The starting design is an antibody Fv that lies along a largely helical surface of protein GrpE from the Parcubacteria group. The CDR loops of its heavy chain (HC) make most of the contact, with a little help from the light chain (LC). Structures and binding outcomes here are all predictions, with no measurements behind them.

Target: MTDDDKKLKNEAENEDITFETELDSDNAKDPVEMIKTLKEKLKISQKERQEYLEGWQRTKADFVNAKKHEEEERGEFVKFSKRELIKELLPTLDSFHTAFGNKEAWEKVDLNWRMGVQYIYSQLLGALEKHGITLIDPKVGEPFDPAKHASISTVPTANKAEDHTVQAVVQKGYALHGKILEPARVKIYEYRE

Starting design: VH: QVELVQSGAEVKKPGESLKISCKGSGYTFEWLPMGWVRQAPGKGLEWMGIIFPFASDSRYSPSFQGQVTISADKSISTAYLQWSSLKASDTAMYYCAREGYGDRGFTYEYWGQGTLVTVSS VL: DIALTQPASVSGSPGQSITISCTGTSSDVGRYYGVSWYQQHPGKAPKLMIYEDSDRPSGVSNRFSGSKSGNTASLTISGLQAEDEADYYCSSFVYSTMTWVFGGGTKLTVL

Modelled complex:
Amino acid sequence: MTDDDKKLKNEAENEDITFETELDSDNAKDPVEMIKTLKEKLKISQKERQEYLEGWQRTKADFVNAKKHEEEERGEFVKFSKRELIKELLPTLDSFHTAFGNKEAWEKVDLNWRMGVQYIYSQLLGALEKHGITLIDPKVGEPFDPAKHASISTVPTANKAEDHTVQAVVQKGYALHGKILEPARVKIYEYRE
Amino acid sequence: QVELVQSGAEVKKPGESLKISCKGSGYTFEWLPMGWVRQAPGKGLEWMGIIFPFASDSRYSPSFQGQVTISADKSISTAYLQWSSLKASDTAMYYCAREGYGDRGFTYEYWGQGTLVTVSS
Amino acid sequence: DIALTQPASVSGSPGQSITISCTGTSSDVGRYYGVSWYQQHPGKAPKLMIYEDSDRPSGVSNRFSGSKSGNTASLTISGLQAEDEADYYCSSFVYSTMTWVFGGGTKLTVL
């Protein structure tokens, strides 16, 4: 609470302020005129008190709103500050996919080494997931969603119900706190009679 | 919220086959390994094995190698424990458990509710 | 093979501190990735209480502490409460076989 806030409170809380009879020497001639002058001073003081109170309430509301807005902006910045670093790591994840996908070569690797590499991969993915990374891996038959998916080709179908649904996932996508970093790259069905 | 939900209790006879399941949710299933732990009635915990769903690699305790099959179907976020021929000694509570990551790697941070398997004639 | 030996039971009164030991057959106990501890109440799944010898997961009371010296790990519960009555298991990763091992378990009774 500032010294200015104290002043405003004191003025607002002291409606019964004892009037010090302060007379201009020129105006101290008539008790009736003095009472009238003091009443006018009181009315002005009460109006000023009300104006300060309203201004203080407005300022308080503005401060609370600004603080809330700043907190929201800070939260978004922290969420997305790592976006470019994370995008640079995505090819590394793809390299693990390539290594594991070559089953013949992978199964020839020493058992302890295979398990060690999988733990490294799991730890990396876990750290990314902890920081808001999620997988975009649509199921076959799921409707194509252009906000999350990128169509790289079409596959013809005689089944109209399959039109514009996912036929295959060529490359998985990733999102950071729900916002797309890389769309899933998919093949979709296209109906042809 | 990470959750592991196991299939319901089973009552079987010796020689029958069985496959019990553990469905993981609240995380990316294929990214983290899943273990299986046995607890015979009134006994302690026994580690059975682990699966890395991404590569479909399984590892078994020497005591359980050849006795069970651990597998996963990552398309439905589910791990499995399977017997081809049950024995009475397979009567136990079976838990699935997911390992943590980061500084909690190599520990079982989340556990399923357990599946009671009873094998009797 | 590494085996983890725990006392079969331990008891204490409310407010006391108790310690449960976990001794490995070699100096490899917790050498790789530490020793972990699990609490299991009757009919419930185990719960991770301590990892990497002494660290607590979020949500675990600071009344639970862990340590390791040589091939013996210890779980200490201070300010013992009735709800602490449970079975406690230590666990260690065995690098040579790429497997986990659990101790035999310790039944804690609160008197």
């Amino acid at each position: 609470m500032t010294d200015d806030d104290k002043k405003l409170k004191n003025e607002a809380e002291n409606e019964d302020i004892t009037f010090e009879t302060e007379l201009d020497s020129d105006n101290a001639k008539d008790p009736v005129e003095m009472i009238k002058t003091l009443k006018e001073k009181l009315k002005i003081s009460q109006k000023e008190r009300q104006e300060y109170l309203e201004g203080w309430q407005r300022t308080k509301a503005d401060f609370v709103n600004a603080k809330k807005h700043e907190e929201e902006e800070r939260g978004e910045f922290v969420k997305f500050s790592k976006r470019e670093l994370i995008k640079e790591l995505l090819p590394t994840l793809d390299s693990f996919h390539t290594a594991f996908g070559n089953k013949e070569a992978w199964e020839k690797v020493d058992l302890n080494w295979r398990m060690g590499v999988q733990y490294i991969y799991s730890q990396l993915l876990g750290a990314l997931e902890k920081h808001g990374i999620t997988l975009i891996d649509p199921k076959v038959g799921e409707p194509f969603d252009p906000a999350k998916h990128a169509s790289i080709s079409t596959v013809p179908t005689a089944n109209k119900a399959e039109d514009h649904t996912v036929q295959a996932v060529v490359q998985k996508g990733y999102a950071l706190h729900g916002k797309i970093l890389e769309p899933a790259r998919v093949k979709i069905y296209e109906y042809r009679e | 919220q990470v959750e592991l939900v196991q299939s319901g209790a089973e009552v079987k006879k010796p020689g029958e086959s069985l496959k019990i399941s553990c469905k993981g949710s609240g995380y990316t299933f294929e990214w983290l390994p899943m273990g299986w732990v046995r607890q015979a009635p009134g006994k302690g915990l026994e580690w059975m094995g682990i699966i890395f769903p991404f590569a479909s690699d399984s590892r078994y305790s020497p005591s359980f190698q050849g006795q069970v099959t651990i597998s996963a179907d990552k398309s439905i976020s589910t791990a499995y424990l399977q017997w081809s021929s049950l024995k009475a000694s397979d009567t136990a509570m079976y838990y699935c458990a997911r390992e943590g990551y980061g500084d909690r790697g190599f520990t079982y941070e989340y556990w399923g509710q357990g599946t009671l398997v009873t094998v009797s004639s | 093979d590494i085996a983890l030996t725990q006392p079969a039971s331990v008891s204490g009164s409310p407010g006391q501190s108790i310690t449960i030991s976990c001794t490995g057959t070699s100096s490899d106990v917790g050498r790789y990735y530490g020793v972990s501890w699990y609490q299991q109440h009757p009919g419930k799944a185990p719960k991770l209480m301590i990892y990497e010898d002494s660290d607590r997961p979020s949500g675990v009371s600071n009344r639970f502490s862990g340590s390791k010296s040589g091939n013996t790990a210890s779980l200490t519960i201070s300010g013992l409460q009735a709800e602490d009555e449970a079975d406690y298991y230590c666990s260690s990763f065995v690098y040579s076989t790429m497997t986990w091992v659990f101790g035999g378990g310790t039944k804690l009774t609160v008197l």

Numbering runs sequentially along each chain and follows no antibody scheme. Binder residues are marked HC or LC, and unmarked residues are the target's. CDR-H1 sits by S122, L125 and E129, CDR-H2 by F100, M115 and Q118, and CDR-H3 by Y119 and G126. Each design is made from the incumbent, the best so far, and compared with it.

The first design is HC D57P, replacing a CDR-H2 aspartate that hydrogen-bonds to W106 and Q118. Our calculations indicate that it disfavors complex formation, so the start remains the incumbent. The variant cannot be placed reliably on the target. Proline cannot make those side-chain bonds and restricts the backbone, and either could explain the result.

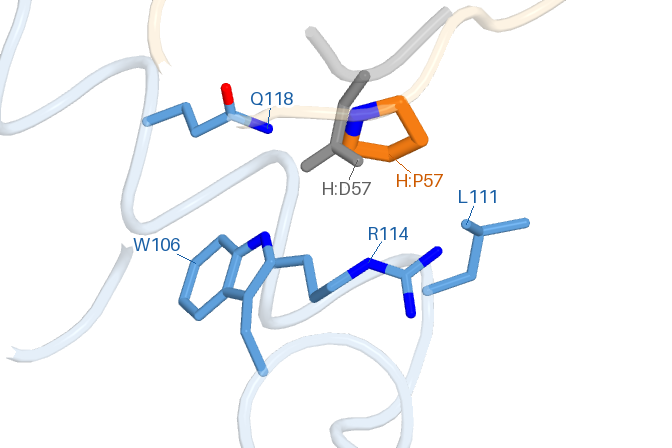
HC D57P laid onto the earlier pose, with the old side chain gray, the new one orange, and target W106, L111, R114 and Q118 blue. Each close-up shows one of several predicted models, with close polar atoms joined by dashes; a bond that most other predictions lack is treated as absent in the text.

HC F52M/F54I replaces two CDR-H2 rings, the first lying against M115, Q118 and Y119, the second against H97, F100 and Y121. In simulations of the complex, the variant is predicted to bind about as favorably as the incumbent, which stays. Methionine keeps the same partners, isoleucine trades H97 for Q118, and HC A55 loses its backbone bond to K103. Other hydrophobic side chains can apparently stand in for this pair.

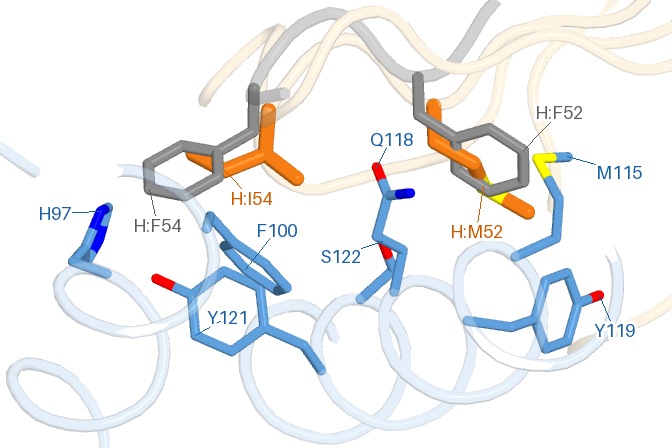
HC F52M/F54I beside target F100, M115, Q118, Y119 and Y121.

HC Y27E/Y101F changes a CDR-H1 tyrosine that grazes E129 and a CDR-H3 tyrosine resting on G126 and K130. Relative to the incumbent, the pair is predicted to disfavor binding and is dropped. The pose shifts, with the glutamate brushing L135, the phenylalanine meeting G126 and E129, and HC T28 losing its hydrogen bonds to E129. A new acid near E129 may be unwelcome, but neither edit is tested alone.

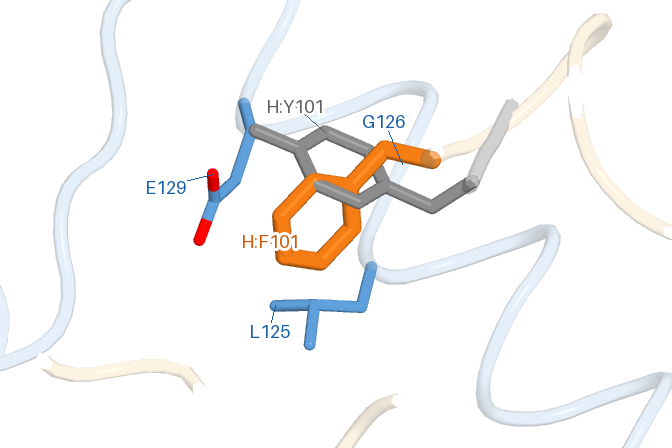
HC Y101F near target L125, G126 and E129, with the old binder laid onto the new pose.

HC F54L replaces only the ring against H97, F100 and Y121. Set against the incumbent, its computed binding is indistinguishable, and it is not kept. Leucine touches the same residues, suggesting that this patch does not require an aromatic partner.

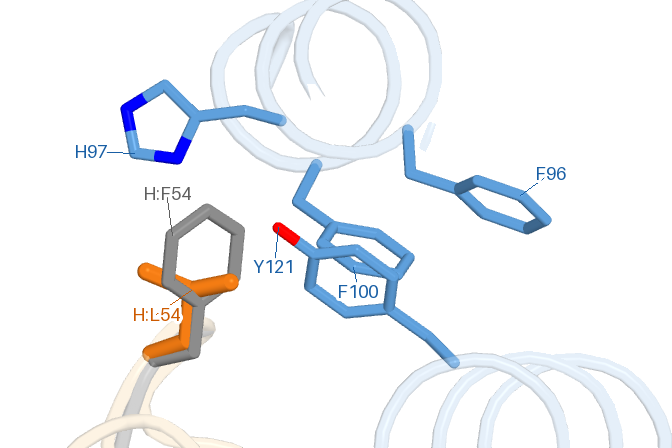
HC F54L beside target F96, H97, F100 and Y121.

LC M98I alters the CDR-L3 methionine that lies on N112 and M115. Our calculations indicate that it is neutral toward complex formation, so methionine stays. Isoleucine holds M115 but no longer reaches N112, a contact that seems to matter little.

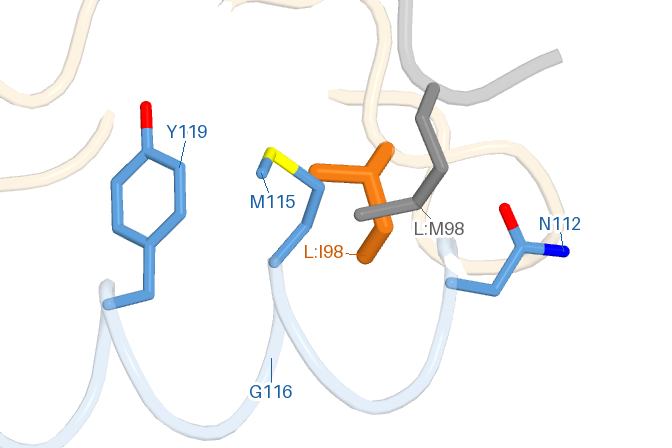
LC M98I near target N112, M115 and Y119.

HC L32Y/A55T changes a CDR-H1 leucine touching S122 and a CDR-H2 alanine with a backbone hydrogen bond to K103. In the modelled complex, the variant binds more favorably than the incumbent and takes its place. Tyrosine reaches G126 and E129, hydrogen-bonding to the latter. Threonine gives up K103, sits against F100 and Q118, and hydrogen-bonds to Q118. Each combines packing with a hydroxyl that has a polar partner, a plausible source of the gain, though their shares are unknown.

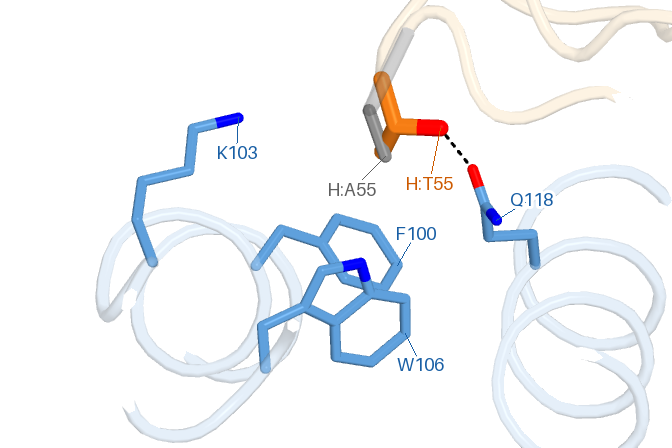
HC A55T among target F100, K103, W106 and Q118.

HC E99I with LC F93V edits two residues that touch Y119, the glutamate also hydrogen-bonding to it. Relative to the incumbent, the pair is predicted to favor complex formation, and both edits are carried forward. Isoleucine stays against Y119, while valine makes no lasting target contact. Y119 gains a backbone hydrogen bond from HC G105 and contact with LC W100. Together the edits may give its ring a less polar pocket while still satisfying its hydroxyl.

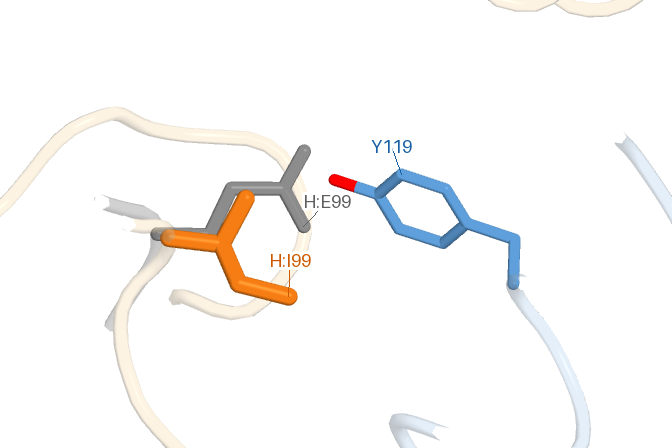
HC E99I beside target Y119.

HC F52L/R59Y replaces the ring spanning M115, Q118 and Y119, and an arginine that now touches L111 and hydrogen-bonds to N112. Set against the incumbent, its predicted binding is inferior, and it is dropped. Leucine retains only Q118, while tyrosine lies on L111 and M115 and bonds to Q118. Lost coverage of M115 and Y119, which methionine at HC 52 preserved, is a possible cause, as is removal of the arginine.

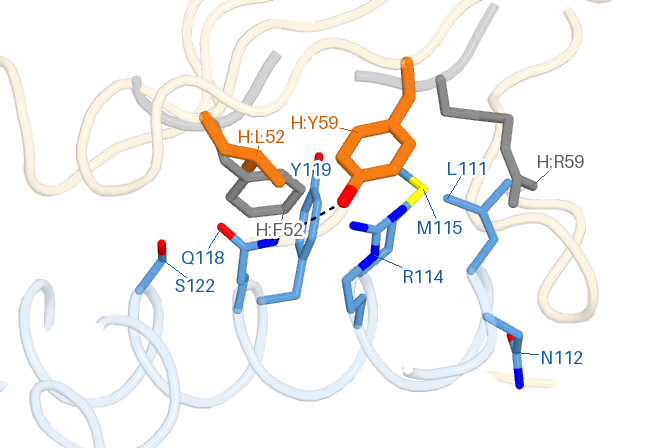
HC F52L/R59Y near target L111, N112, M115, Q118 and Y119.

HC W31L/P33L changes two CDR-H1 residues. The tryptophan covers L125, E129, L135 and Y174 and makes a backbone bond to S122, while the proline touches Y119. Our calculations indicate that the pair strongly disfavors complex formation, so the incumbent stands. HC L31 keeps S122 and L125 but otherwise meets H97, Y121 and K172. HC L33 still touches Y119, while HC F52 loses M115 and Y119. Leucine probably cannot match the broad indole, and removing proline may also reshape the loop.

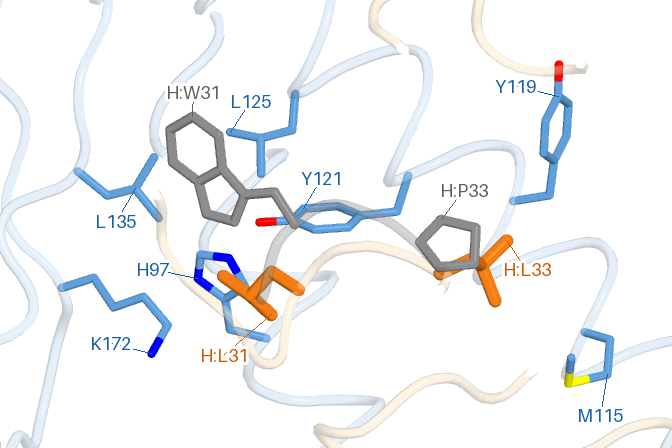
HC W31L/P33L near target H97, Y119, Y121, L125, L135 and K172.

HC Y32A/F106Y edits the tyrosine on G126 and E129 and a CDR-H3 phenylalanine against Y119 and Q123. In simulations, the variant is predicted to bind less favorably than the incumbent and is set aside. Alanine only skims S122, and the new tyrosine keeps Y119 without Q123. Losing the packing and E129 hydrogen bond of HC Y32 is a likely cost, though the other edit may contribute.

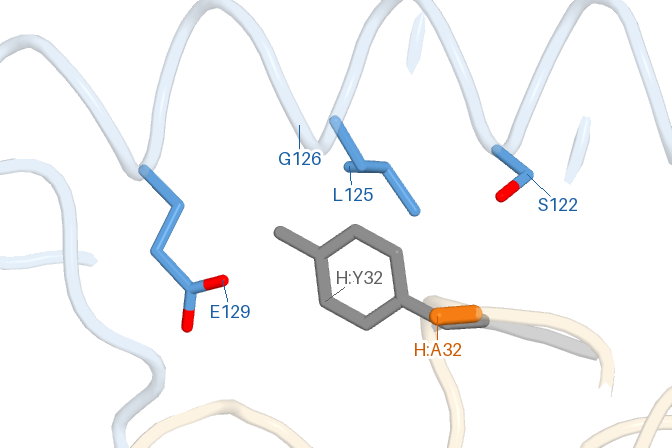
HC Y32A beside target S122, L125, G126 and E129.

HC F54V replaces a ring that, in this incumbent, rests only on F100. The edit is predicted to favor complex formation, and this design becomes the incumbent. Valine touches both F100 and Y121, and HC W31 gains Y121, I133 and T134. A compact side chain may let the tryptophan settle more fully. The neutral designs with leucine or isoleucine here were made from the start, so surroundings as well as size could explain the difference.

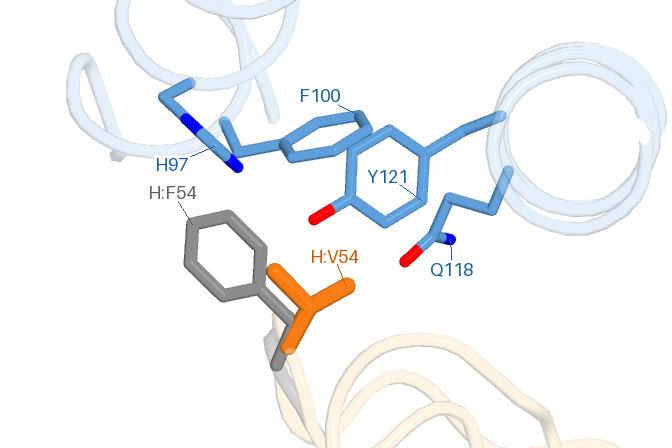
HC F54V among target H97, F100, Q118 and Y121.

LC Y33G/M98F changes a CDR-L1 tyrosine with no persistent target contact and the methionine now lying on M115 and Y119. Set against the incumbent, its modelled binding is indistinguishable, and neither edit is kept. Glycine stays clear of the target and phenylalanine keeps the methionine's partners. Backbone bonds to Q123 appear in CDR-H3, perhaps offsetting losses such as the bond from HC Y101 to E129.

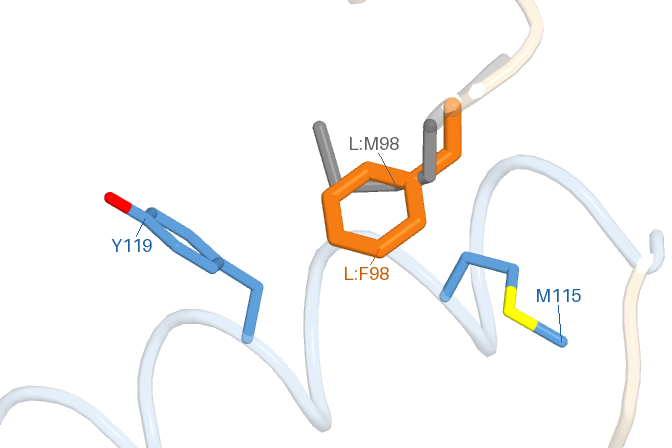
LC M98F beside target M115 and Y119.

HC G105S adds a side chain to the CDR-H3 glycine whose backbone bonds to Y119. Our calculations indicate a neutral effect on binding, so glycine stays. Serine instead touches and hydrogen-bonds to Q123, which looks like an even exchange of polar contacts.

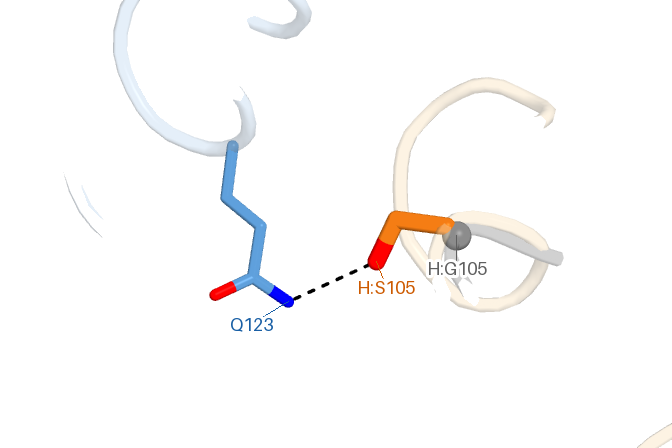
HC G105S beside target Q123.

HC F52Y/D57S alters the ring on M115, Q118 and Y119, and the aspartate that bonds to W106 and Q118 and now forms a salt bridge with R114. In the modelled complex, the variant binds far less favorably than the incumbent and is dropped. Tyrosine keeps the ring's partners, but serine retains only a bond to Q118. HC V54 also loses F100, and HC I99 loses Y119. The missing carboxylate probably matters, and the added ring hydroxyl may disturb the fit too.

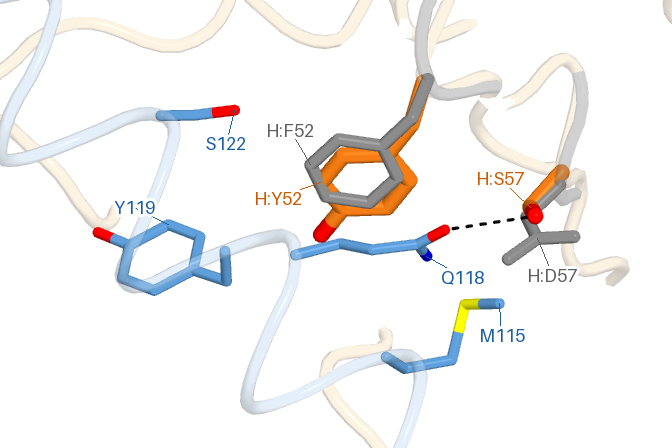
HC F52Y/D57S near target M115, Q118, Y119 and S122, with the old binder laid onto the new pose.

HC W31V/R59I replaces the tryptophan spread over Y121, L125, E129 and strand residues I133 to L135, along with the arginine at L111 and N112. Relative to the incumbent, the pair is predicted to disfavor binding and is not kept. Valine holds only L125 and the backbone bond to S122. Isoleucine touches L111 and M115 but cannot bond to N112. The result again fits a need for a large side chain at HC 31, without isolating it.

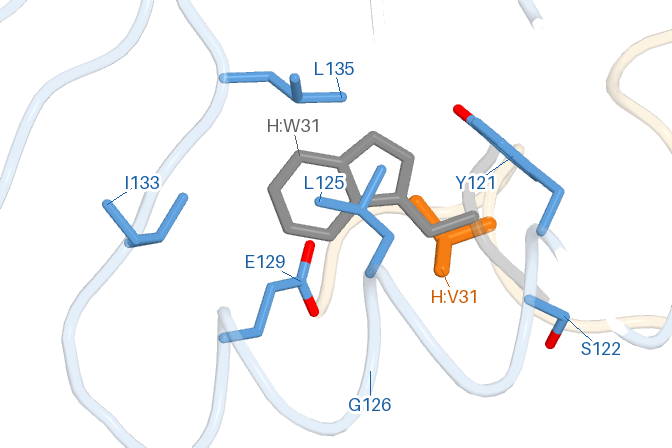
HC W31V near target Y121, S122, L125, E129, I133 and L135.

HC D57N puts an amide in place of the carboxylate engaging W106, R114 and Q118. Set against the incumbent, its computed binding is inferior, so aspartate stays. Asparagine hydrogen-bonds to W106 and R114 and still touches Q118, but the salt bridge and the Q118 hydrogen bond are gone. Since the shape hardly changes, the charge is probably important, consistent with the proline and serine designs.

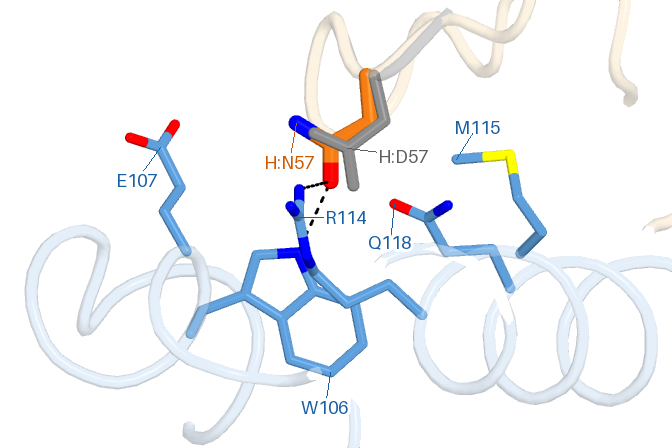
HC D57N among target W106, R114, M115 and Q118.

HC Y27L/E30R changes the tyrosine that grazes E129 and a CDR-H1 glutamate that forms a salt bridge with K172 while lying near the like-charged D137. Our calculations indicate that the pair strongly disfavors complex formation, and it is dropped. Leucine has no stable target contact, while arginine pairs with D137 and bonds to its backbone. HC W31 trades E129 and I133 for H97, F100 and K172, and HC T28 loses its backbone bond to E129. The new charge pair apparently cannot make up for a rearranged CDR-H1.

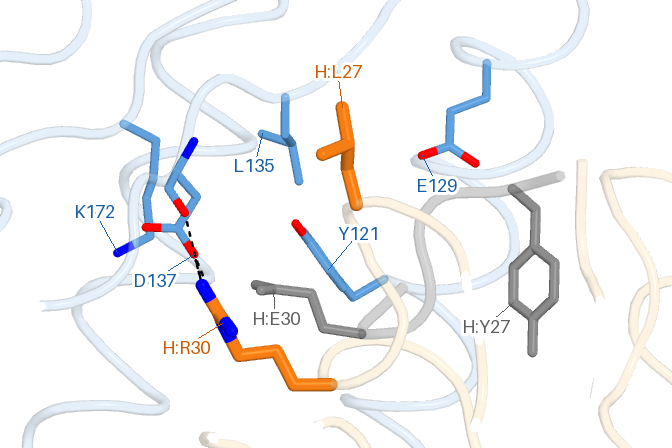
HC Y27L/E30R near target E129, L135, D137 and K172.

The best design overall carries HC L32Y/F54V/A55T/E99I and LC F93V. It is predicted to bind far better than the start, and its interface is modelled with confidence.

Final design: VH: QVELVQSGAEVKKPGESLKISCKGSGYTFEWYPMGWVRQAPGKGLEWMGIIFPVTSDSRYSPSFQGQVTISADKSISTAYLQWSSLKASDTAMYYCARIGYGDRGFTYEYWGQGTLVTVSS VL: DIALTQPASVSGSPGQSITISCTGTSSDVGRYYGVSWYQQHPGKAPKLMIYEDSDRPSGVSNRFSGSKSGNTASLTISGLQAEDEADYYCSSVVYSTMTWVFGGGTKLTVL

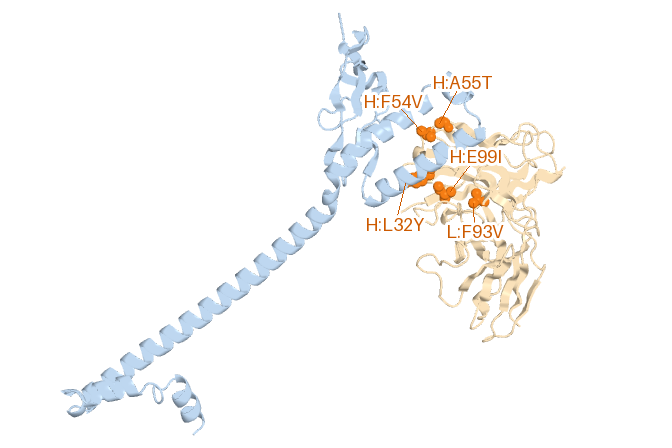
The final complex, with the target pale blue, the binder pale orange, and side chains that differ from the start as orange spheres.

Against this target, the predictions favor a CDR-H1 with a broad tryptophan at HC 31 spanning helix and strand, tyrosine at HC 32 and threonine at HC 28 bonding to E129, and glutamate at HC 30 facing K172. In CDR-H2 they favor aspartate at HC 57 for W106, R114 and Q118, compact valine and threonine at HC 54 and 55 beside F100, and a hydrophobic HC 52 that reaches M115 and Y119. Around Y119 they favor a mostly nonpolar pocket, obtained with HC I99 and LC V93 together. LC 98 tolerates several hydrophobic side chains, and HC 105 accepts serine.

The clearest thing to avoid is losing the charge at HC 57. On the less direct evidence of paired edits, the predictions also argue against shrinking HC 31 or 32, replacing HC Y27 or HC R59, and reversing the charge at HC 30.